Side-chain replacements in a nanobody directed at a Burkholderia LprI family protein

The surface covered by the nanobody was an almost entirely helical face of a lysozyme inhibitor LprI family protein from Burkholderia, on which charged side chains lay among leucines and tryptophans. All structures and outcomes described here were computed, and none rests on a binding measurement.

The target sequence, possibly a single domain, was: MEAVRRCVLDQQLQQIDSAYRSLARKLRQRNPDAAAQLAKSQTGWAGFAGDTCDYVKTTNPQQMIPSDAWLNCWVDFSRARGRILKKWEAQLTQPN

The starting nanobody was: EVQLVESGGGLVQAGGSLRLSCVASGITISNRYMAWYRQPPGNERDWVATIYDSSTNYADSVKGRFTVSRDNAKNTLYLQMNSLEPEDTATYYCWDQRDYIWGQGTLVTVSS

Residues were numbered sequentially along each chain, without an antibody numbering scheme. Initially, the binder's CDR1 and CDR2 lay around the target's Arg6, Asp10 and Trp70, while CDR3 reached from Leu13 and Asp17 across to Asp51 and Asp54. Every replacement was made in the binder and judged against the template, meaning the best design up to that point.

In the first trial, Tyr52→Val in CDR2 ranked far higher than the starting design. The tyrosine had rested against the target's Trp70, whereas the valine met Met1 and Arg6 as well. A compact hydrophobic side chain probably fitted better among these residues, although the binder's Tyr33 lost contact with Arg6 and Trp70. This variant became the template.

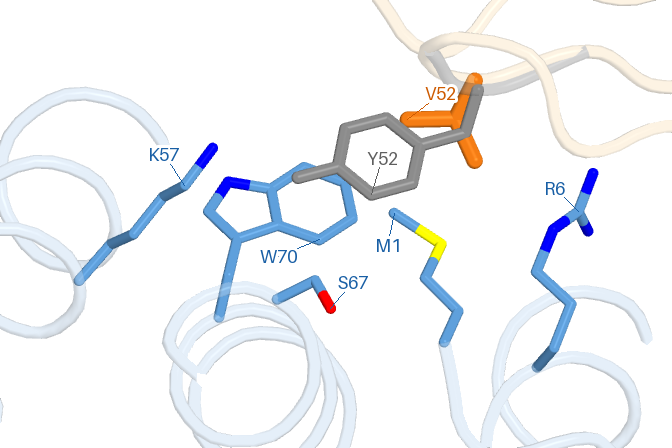
Tyr52→Val near the target's Met1, Arg6 and Trp70, with the old side chain gray, the new one orange and target residues blue. These views use one predicted model apiece and draw its polar contacts as dashes; a bond that most other predictions lack is treated as absent in the text.

Ser54→Gly, also in CDR2, scored far below the template. Neither residue held a steady contact with the target, but the binder's Val52 lost Met1 and its Asn57 lost Arg6. Glycine may have loosened the loop that positioned both.

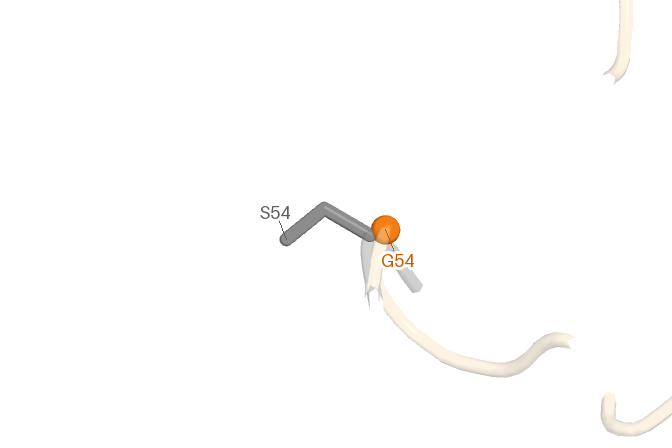
Ser54→Gly, with no target residue close enough to be drawn.

Thr56→Ala + Tyr100→Gly was predicted to impair binding severely, and the complex could not be modelled reliably. Thr56 had only grazed the target's Arg6, while Tyr100 in CDR3 had hydrogen-bonded to Asp17 and lain against Tyr20 and Gln42. Removal of the ring was the likelier cause, though the replacements were not separated.

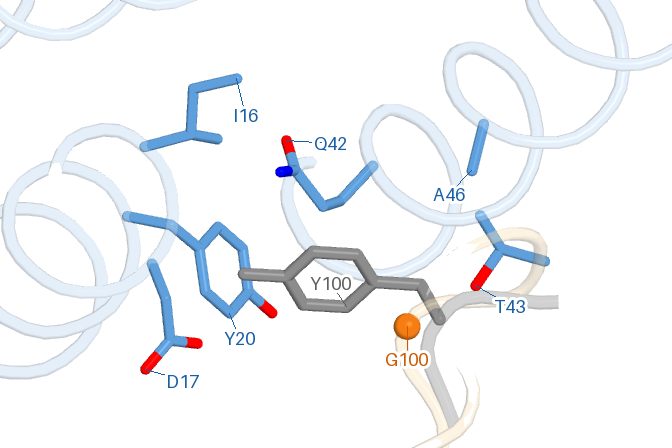
Tyr100→Gly laid onto the template's pose, near the target's Asp17, Tyr20 and Gln42.

With Thr56→Trp + Asn57→Thr, computed binding went down sharply, and the binder's placement was again uncertain. Asn57 had touched the target's Arg6 and hydrogen-bonded to Asp10. The shorter threonine may have missed that bond, or the bulky tryptophan may have disturbed CDR2.

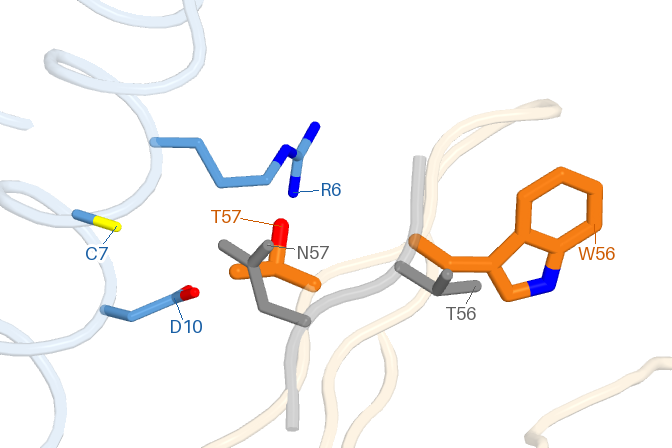
Thr56→Trp + Asn57→Thr near the target's Arg6, Cys7 and Asp10.

The CDR3 pair Gln97→Met + Asp99→Ala ranked higher. Methionine kept the glutamine's contacts with the target's Leu13 and Trp74 and added Trp70, a hydrophobic setting that plausibly favored a nonpolar side chain. Position 99 still only brushed Thr43, while the binder's Tyr100 gained a hydrogen bond to Gln42 and contacts with Trp45 and Ala46. The credit could not be divided, and both replacements entered the template.

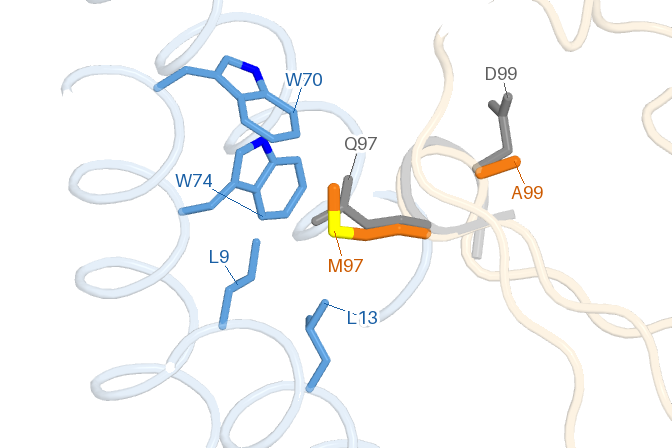
Gln97→Met + Asp99→Ala, with the target's Leu13, Trp70 and Trp74.

Ser55→Glu + Arg98→Thr scored below this template. Glutamate turned a hydrogen bond with the target's Arg6 into a salt bridge, but threonine gave up the arginine's salt bridges to Asp51 and Asp54 and scarcely reached the surface. The loss at this acidic patch probably outweighed any gain.

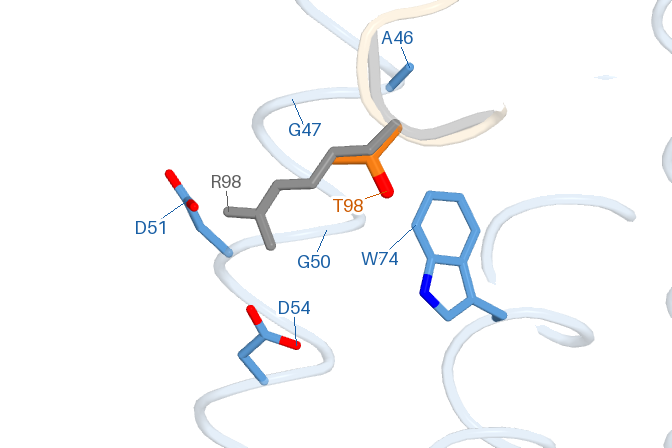
Arg98→Thr near the target's Gly50, Asp51 and Asp54.

Ser55→Gly + Met97→Leu left computed binding about unchanged, so the template was retained. Hydrogen bonds from the binder's Ser55 and Thr50 to the target's Arg6 disappeared, and leucine held Leu13 and Trp74 without reaching Trp70. Either these losses mattered little or the two replacements offset each other.

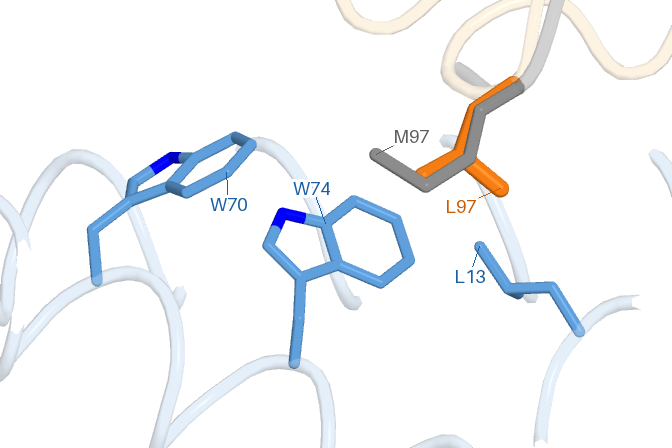
Met97→Leu beside the target's Leu13, Trp70 and Trp74.

Tyr33→Arg + Arg98→Lys ranked far lower. Lysine preserved the salt bridges to the target's Asp51 and Asp54. In CDR1, Arg33 formed a salt bridge where tyrosine had hydrogen-bonded to Asp10, but lost Leu13, and hydrogen bonds from CDR2 to Arg6 were also lost. The contacts pointed to position 33 without proving it responsible.

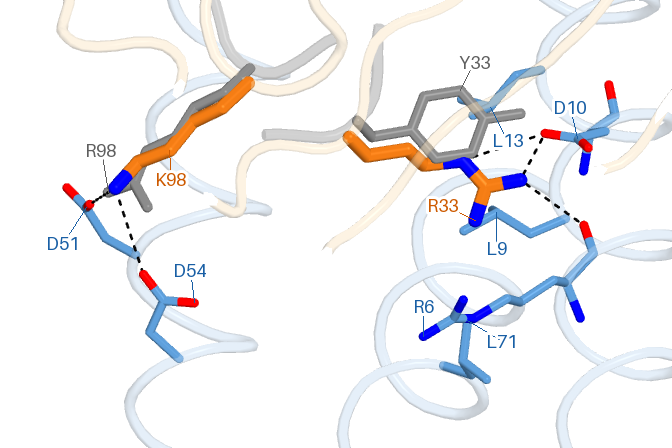
Tyr33→Arg + Arg98→Lys, with the target's Asp10, Leu13, Asp51 and Asp54.

Computed binding went down steeply with Thr56→Ser + Met97→Ile. Serine remained marginal to the target's Arg6, and isoleucine kept Leu13 and Trp74 while losing Trp70, just as leucine had. The binder's Thr50 also lost a backbone hydrogen bond to Arg6. These changes did not account for so large a fall, although isoleucine's branching near the backbone may have suited CDR3 poorly.

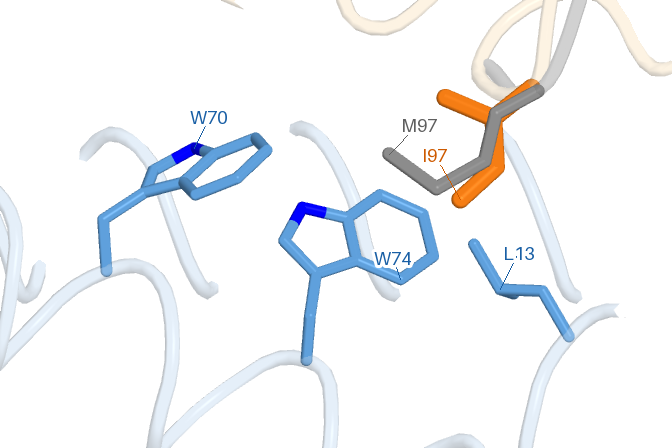
Met97→Ile beside the target's Leu13, Trp70 and Trp74.

Met97→Leu + Ala99→Glu was predicted to improve binding. Leucine again lay against the target's Leu13 and Trp74, and glutamate, like alanine, only skimmed Thr43. The binder's Asn57 regained Arg6, while its Trp95 lost Leu13. The contacts offered no clear explanation, and neither replacement could be credited alone. Both were carried forward into the template.

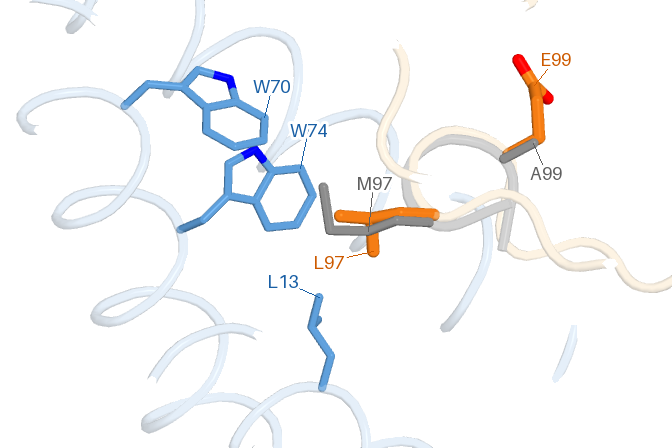
Met97→Leu + Ala99→Glu, with the target's Leu13, Trp70 and Trp74.

Glu99→Ala + Tyr100→Phe scored far below the new template. Phenylalanine kept the ring's contacts and added the target's Ile16, but without a hydroxyl it could not hydrogen-bond to Asp17 or Gln42. Since alanine at 99 had been tolerated earlier, the missing hydroxyl seemed the larger factor.

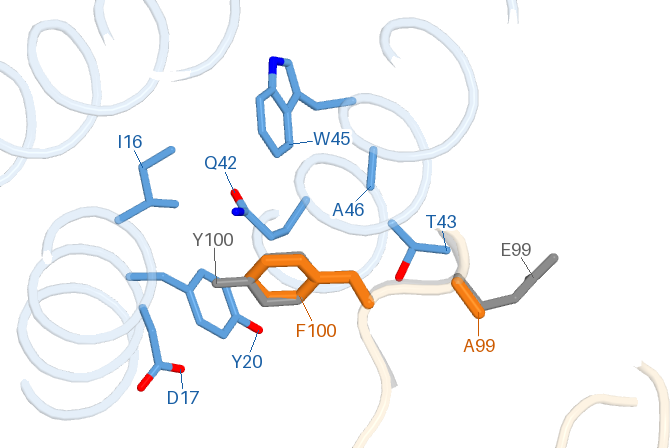
Glu99→Ala + Tyr100→Phe near the target's Ile16, Asp17, Tyr20 and Gln42.

Tyr33→Arg, made alone, ranked far lower. Arginine retained the contacts with the target's Leu9, Leu13 and Trp70 and formed a salt bridge with Asp10. However, the binder's Thr50 lost a hydrogen bond to Arg6, and its Val52 lost Met1. A flexible, charged side chain apparently substituted poorly for a ring in this largely hydrophobic site, even with an acidic partner available.

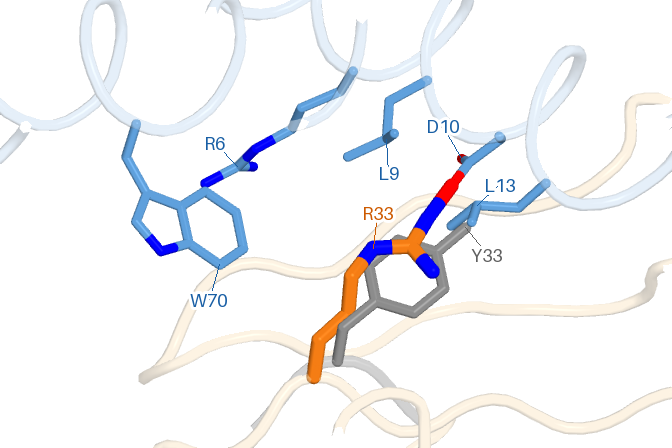
Tyr33→Arg among the target's Leu9, Asp10, Leu13 and Trp70.

For Ser55→Thr + Asn57→Lys, the prediction was greatly impaired binding. Threonine kept only the backbone hydrogen bond to the target's Arg6. Lysine, despite its complementary charge, lost the asparagine's bond to Asp10, and the binder's Thr50 lost its own. The polar network around Asp10 may have depended on side chains of the original length and shape.

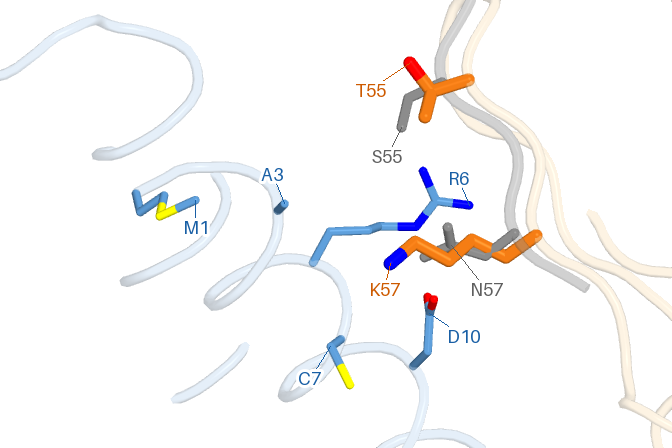
Ser55→Thr + Asn57→Lys near the target's Arg6, Cys7 and Asp10.

Tyr33→Phe sent computed binding far down. The ring still met the target's Leu9, Leu13 and Trp70, but the hydrogen bond to Asp10 was gone, as were contacts made by the binder's Thr50, Val52 and Asn57. Because only a hydroxyl had been removed, that group probably helped to seat both the ring and the neighboring CDR2.

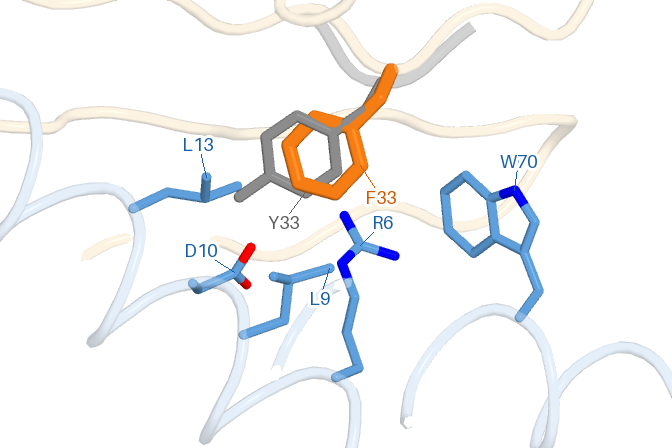
Tyr33→Phe among the target's Leu9, Asp10, Leu13 and Trp70.

The combination Tyr33→Trp + Arg98→Gln scored far below the template. Tryptophan covered the same hydrophobic residues and pressed against the target's Asp10 without hydrogen-bonding to it. Glutamine hydrogen-bonded to Asp51 and, backbone to backbone, to Gly47, but could form no salt bridges. Either replacement could have contributed, since each removed an interaction with an aspartate.

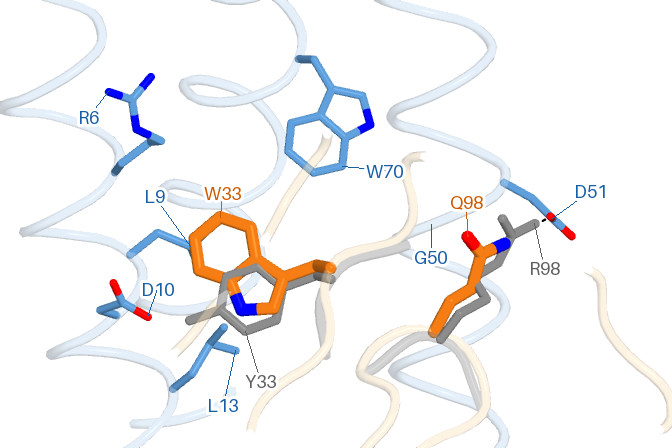
Tyr33→Trp + Arg98→Gln, with the target's Asp10, Leu13, Gly50 and Asp51.

Val52→Leu + Tyr100→Gln was predicted to impair binding greatly. Leucine exchanged the target's Met1 for Leu71. Glutamine retained only Ala46, losing the hydrogen bonds to Asp17 and Gln42 and the contacts with Tyr20 and Trp45. Polarity alone seemed unable to stand in for the tyrosine, though the leucine may have shared the cost.

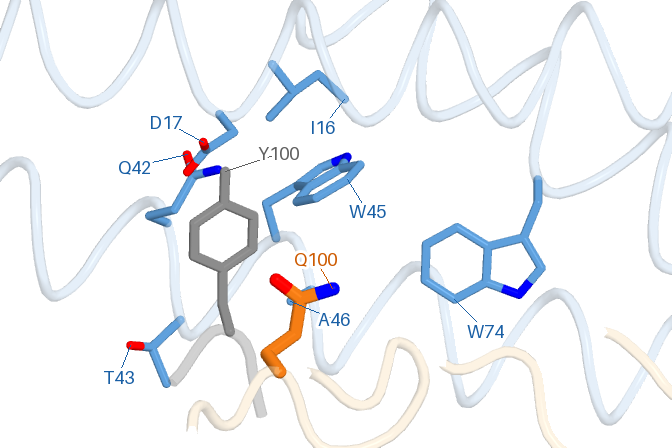
Tyr100→Gln near the target's Asp17, Gln42, Trp45 and Ala46.

Val52→Thr + Leu97→Gly ranked far lower and yielded no dependable model of the complex. Threonine introduced a hydroxyl where valine had met the target's Met1, Arg6 and Trp70, and glycine removed the side chain that had covered Leu13 and Trp74. Hydrophobic contact was presumably weakened, at one site or both.

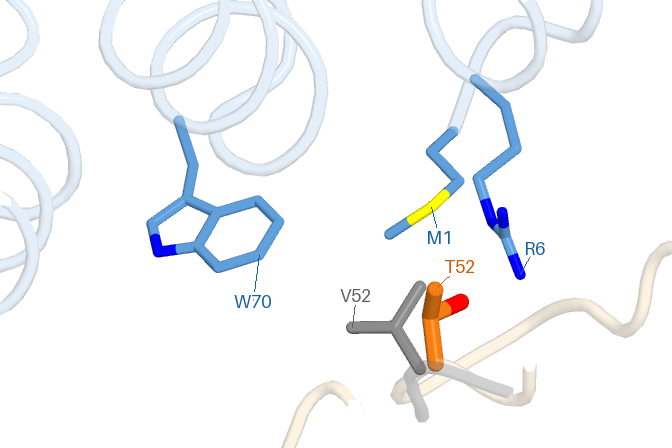
Val52→Thr laid onto the template's pose, near the target's Met1, Arg6 and Trp70.

Computed binding also went far down with Val52→Lys + Tyr100→Phe. Lysine touched only the target's Trp70, and its charge may have been unwelcome near Arg6. Phenylalanine again gained Ile16 while forfeiting the hydrogen bonds to Asp17 and Gln42, which supported a role for the hydroxyl without isolating it.

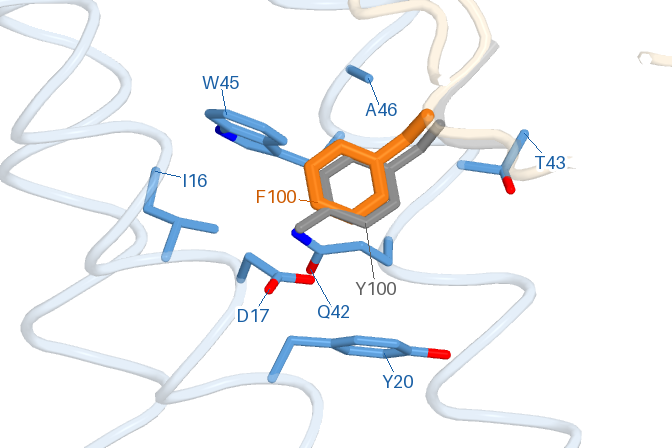
Tyr100→Phe near the target's Ile16, Asp17, Tyr20 and Gln42.

Val52→Phe + Arg98→Gln scored far below the template. Phenylalanine met the target's Arg6 and Trp70 but not Met1, and glutamine kept only Gly50, abandoning Asp51 and Asp54. Both the return to a large ring at 52 and the loss of charge at 98 were plausible causes.

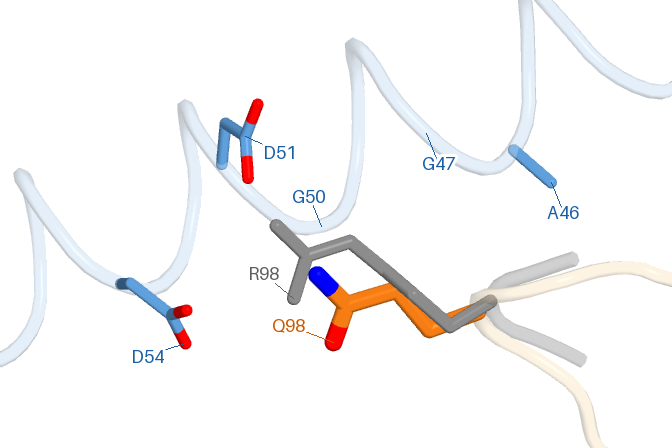
Arg98→Gln near the target's Gly50, Asp51 and Asp54.

The best design overall therefore differed from the start by Tyr52→Val + Gln97→Leu + Asp99→Glu. It ranked far higher than the starting nanobody, and its interface was modelled with confidence.

Its sequence was: EVQLVESGGGLVQAGGSLRLSCVASGITISNRYMAWYRQPPGNERDWVATIVDSSTNYADSVKGRFTVSRDNAKNTLYLQMNSLEPEDTATYYCWDLREYIWGQGTLVTVSS

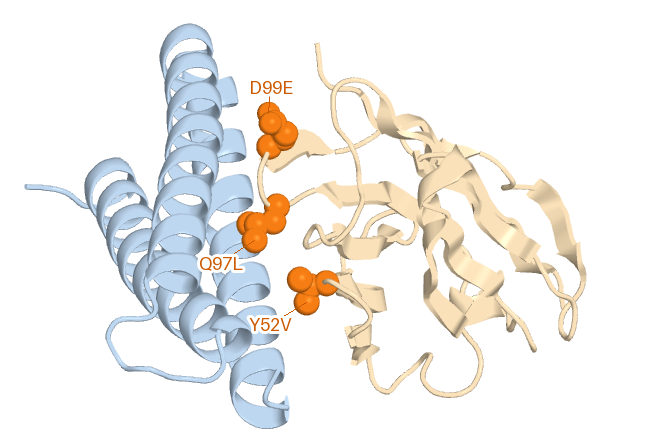
The final complex, with the target pale blue, the binder pale orange and side chains differing from the start shown as orange spheres.

Taken together, the predictions favored tyrosines at binder positions 33 and 100, each combining a ring against the target with a hydroxyl directed at an aspartate, Asp10 and Asp17 respectively. The evidence was firmest at 33, where replacements had been made singly. Position 52 was best served by a compact valine among the target's Met1, Arg6 and Trp70, and position 97 by leucine or methionine over Leu13 and Trp74. Position 98 appeared to need a positive charge facing Asp51 and Asp54, with arginine the best-supported choice. The binder's Thr50, Ser55 and Asn57 supplied short polar side chains to Arg6 and Asp10, while position 99 accepted alanine or glutamate.

The predictions argued against losing either tyrosine hydroxyl, placing glycine at 54, or putting long basic side chains at 33 or 57 merely because the target's Asp10 was near. On the weaker evidence of paired replacements, they also disfavored large or polar residues at 52, isoleucine or glycine at 97, and neutral residues at 98.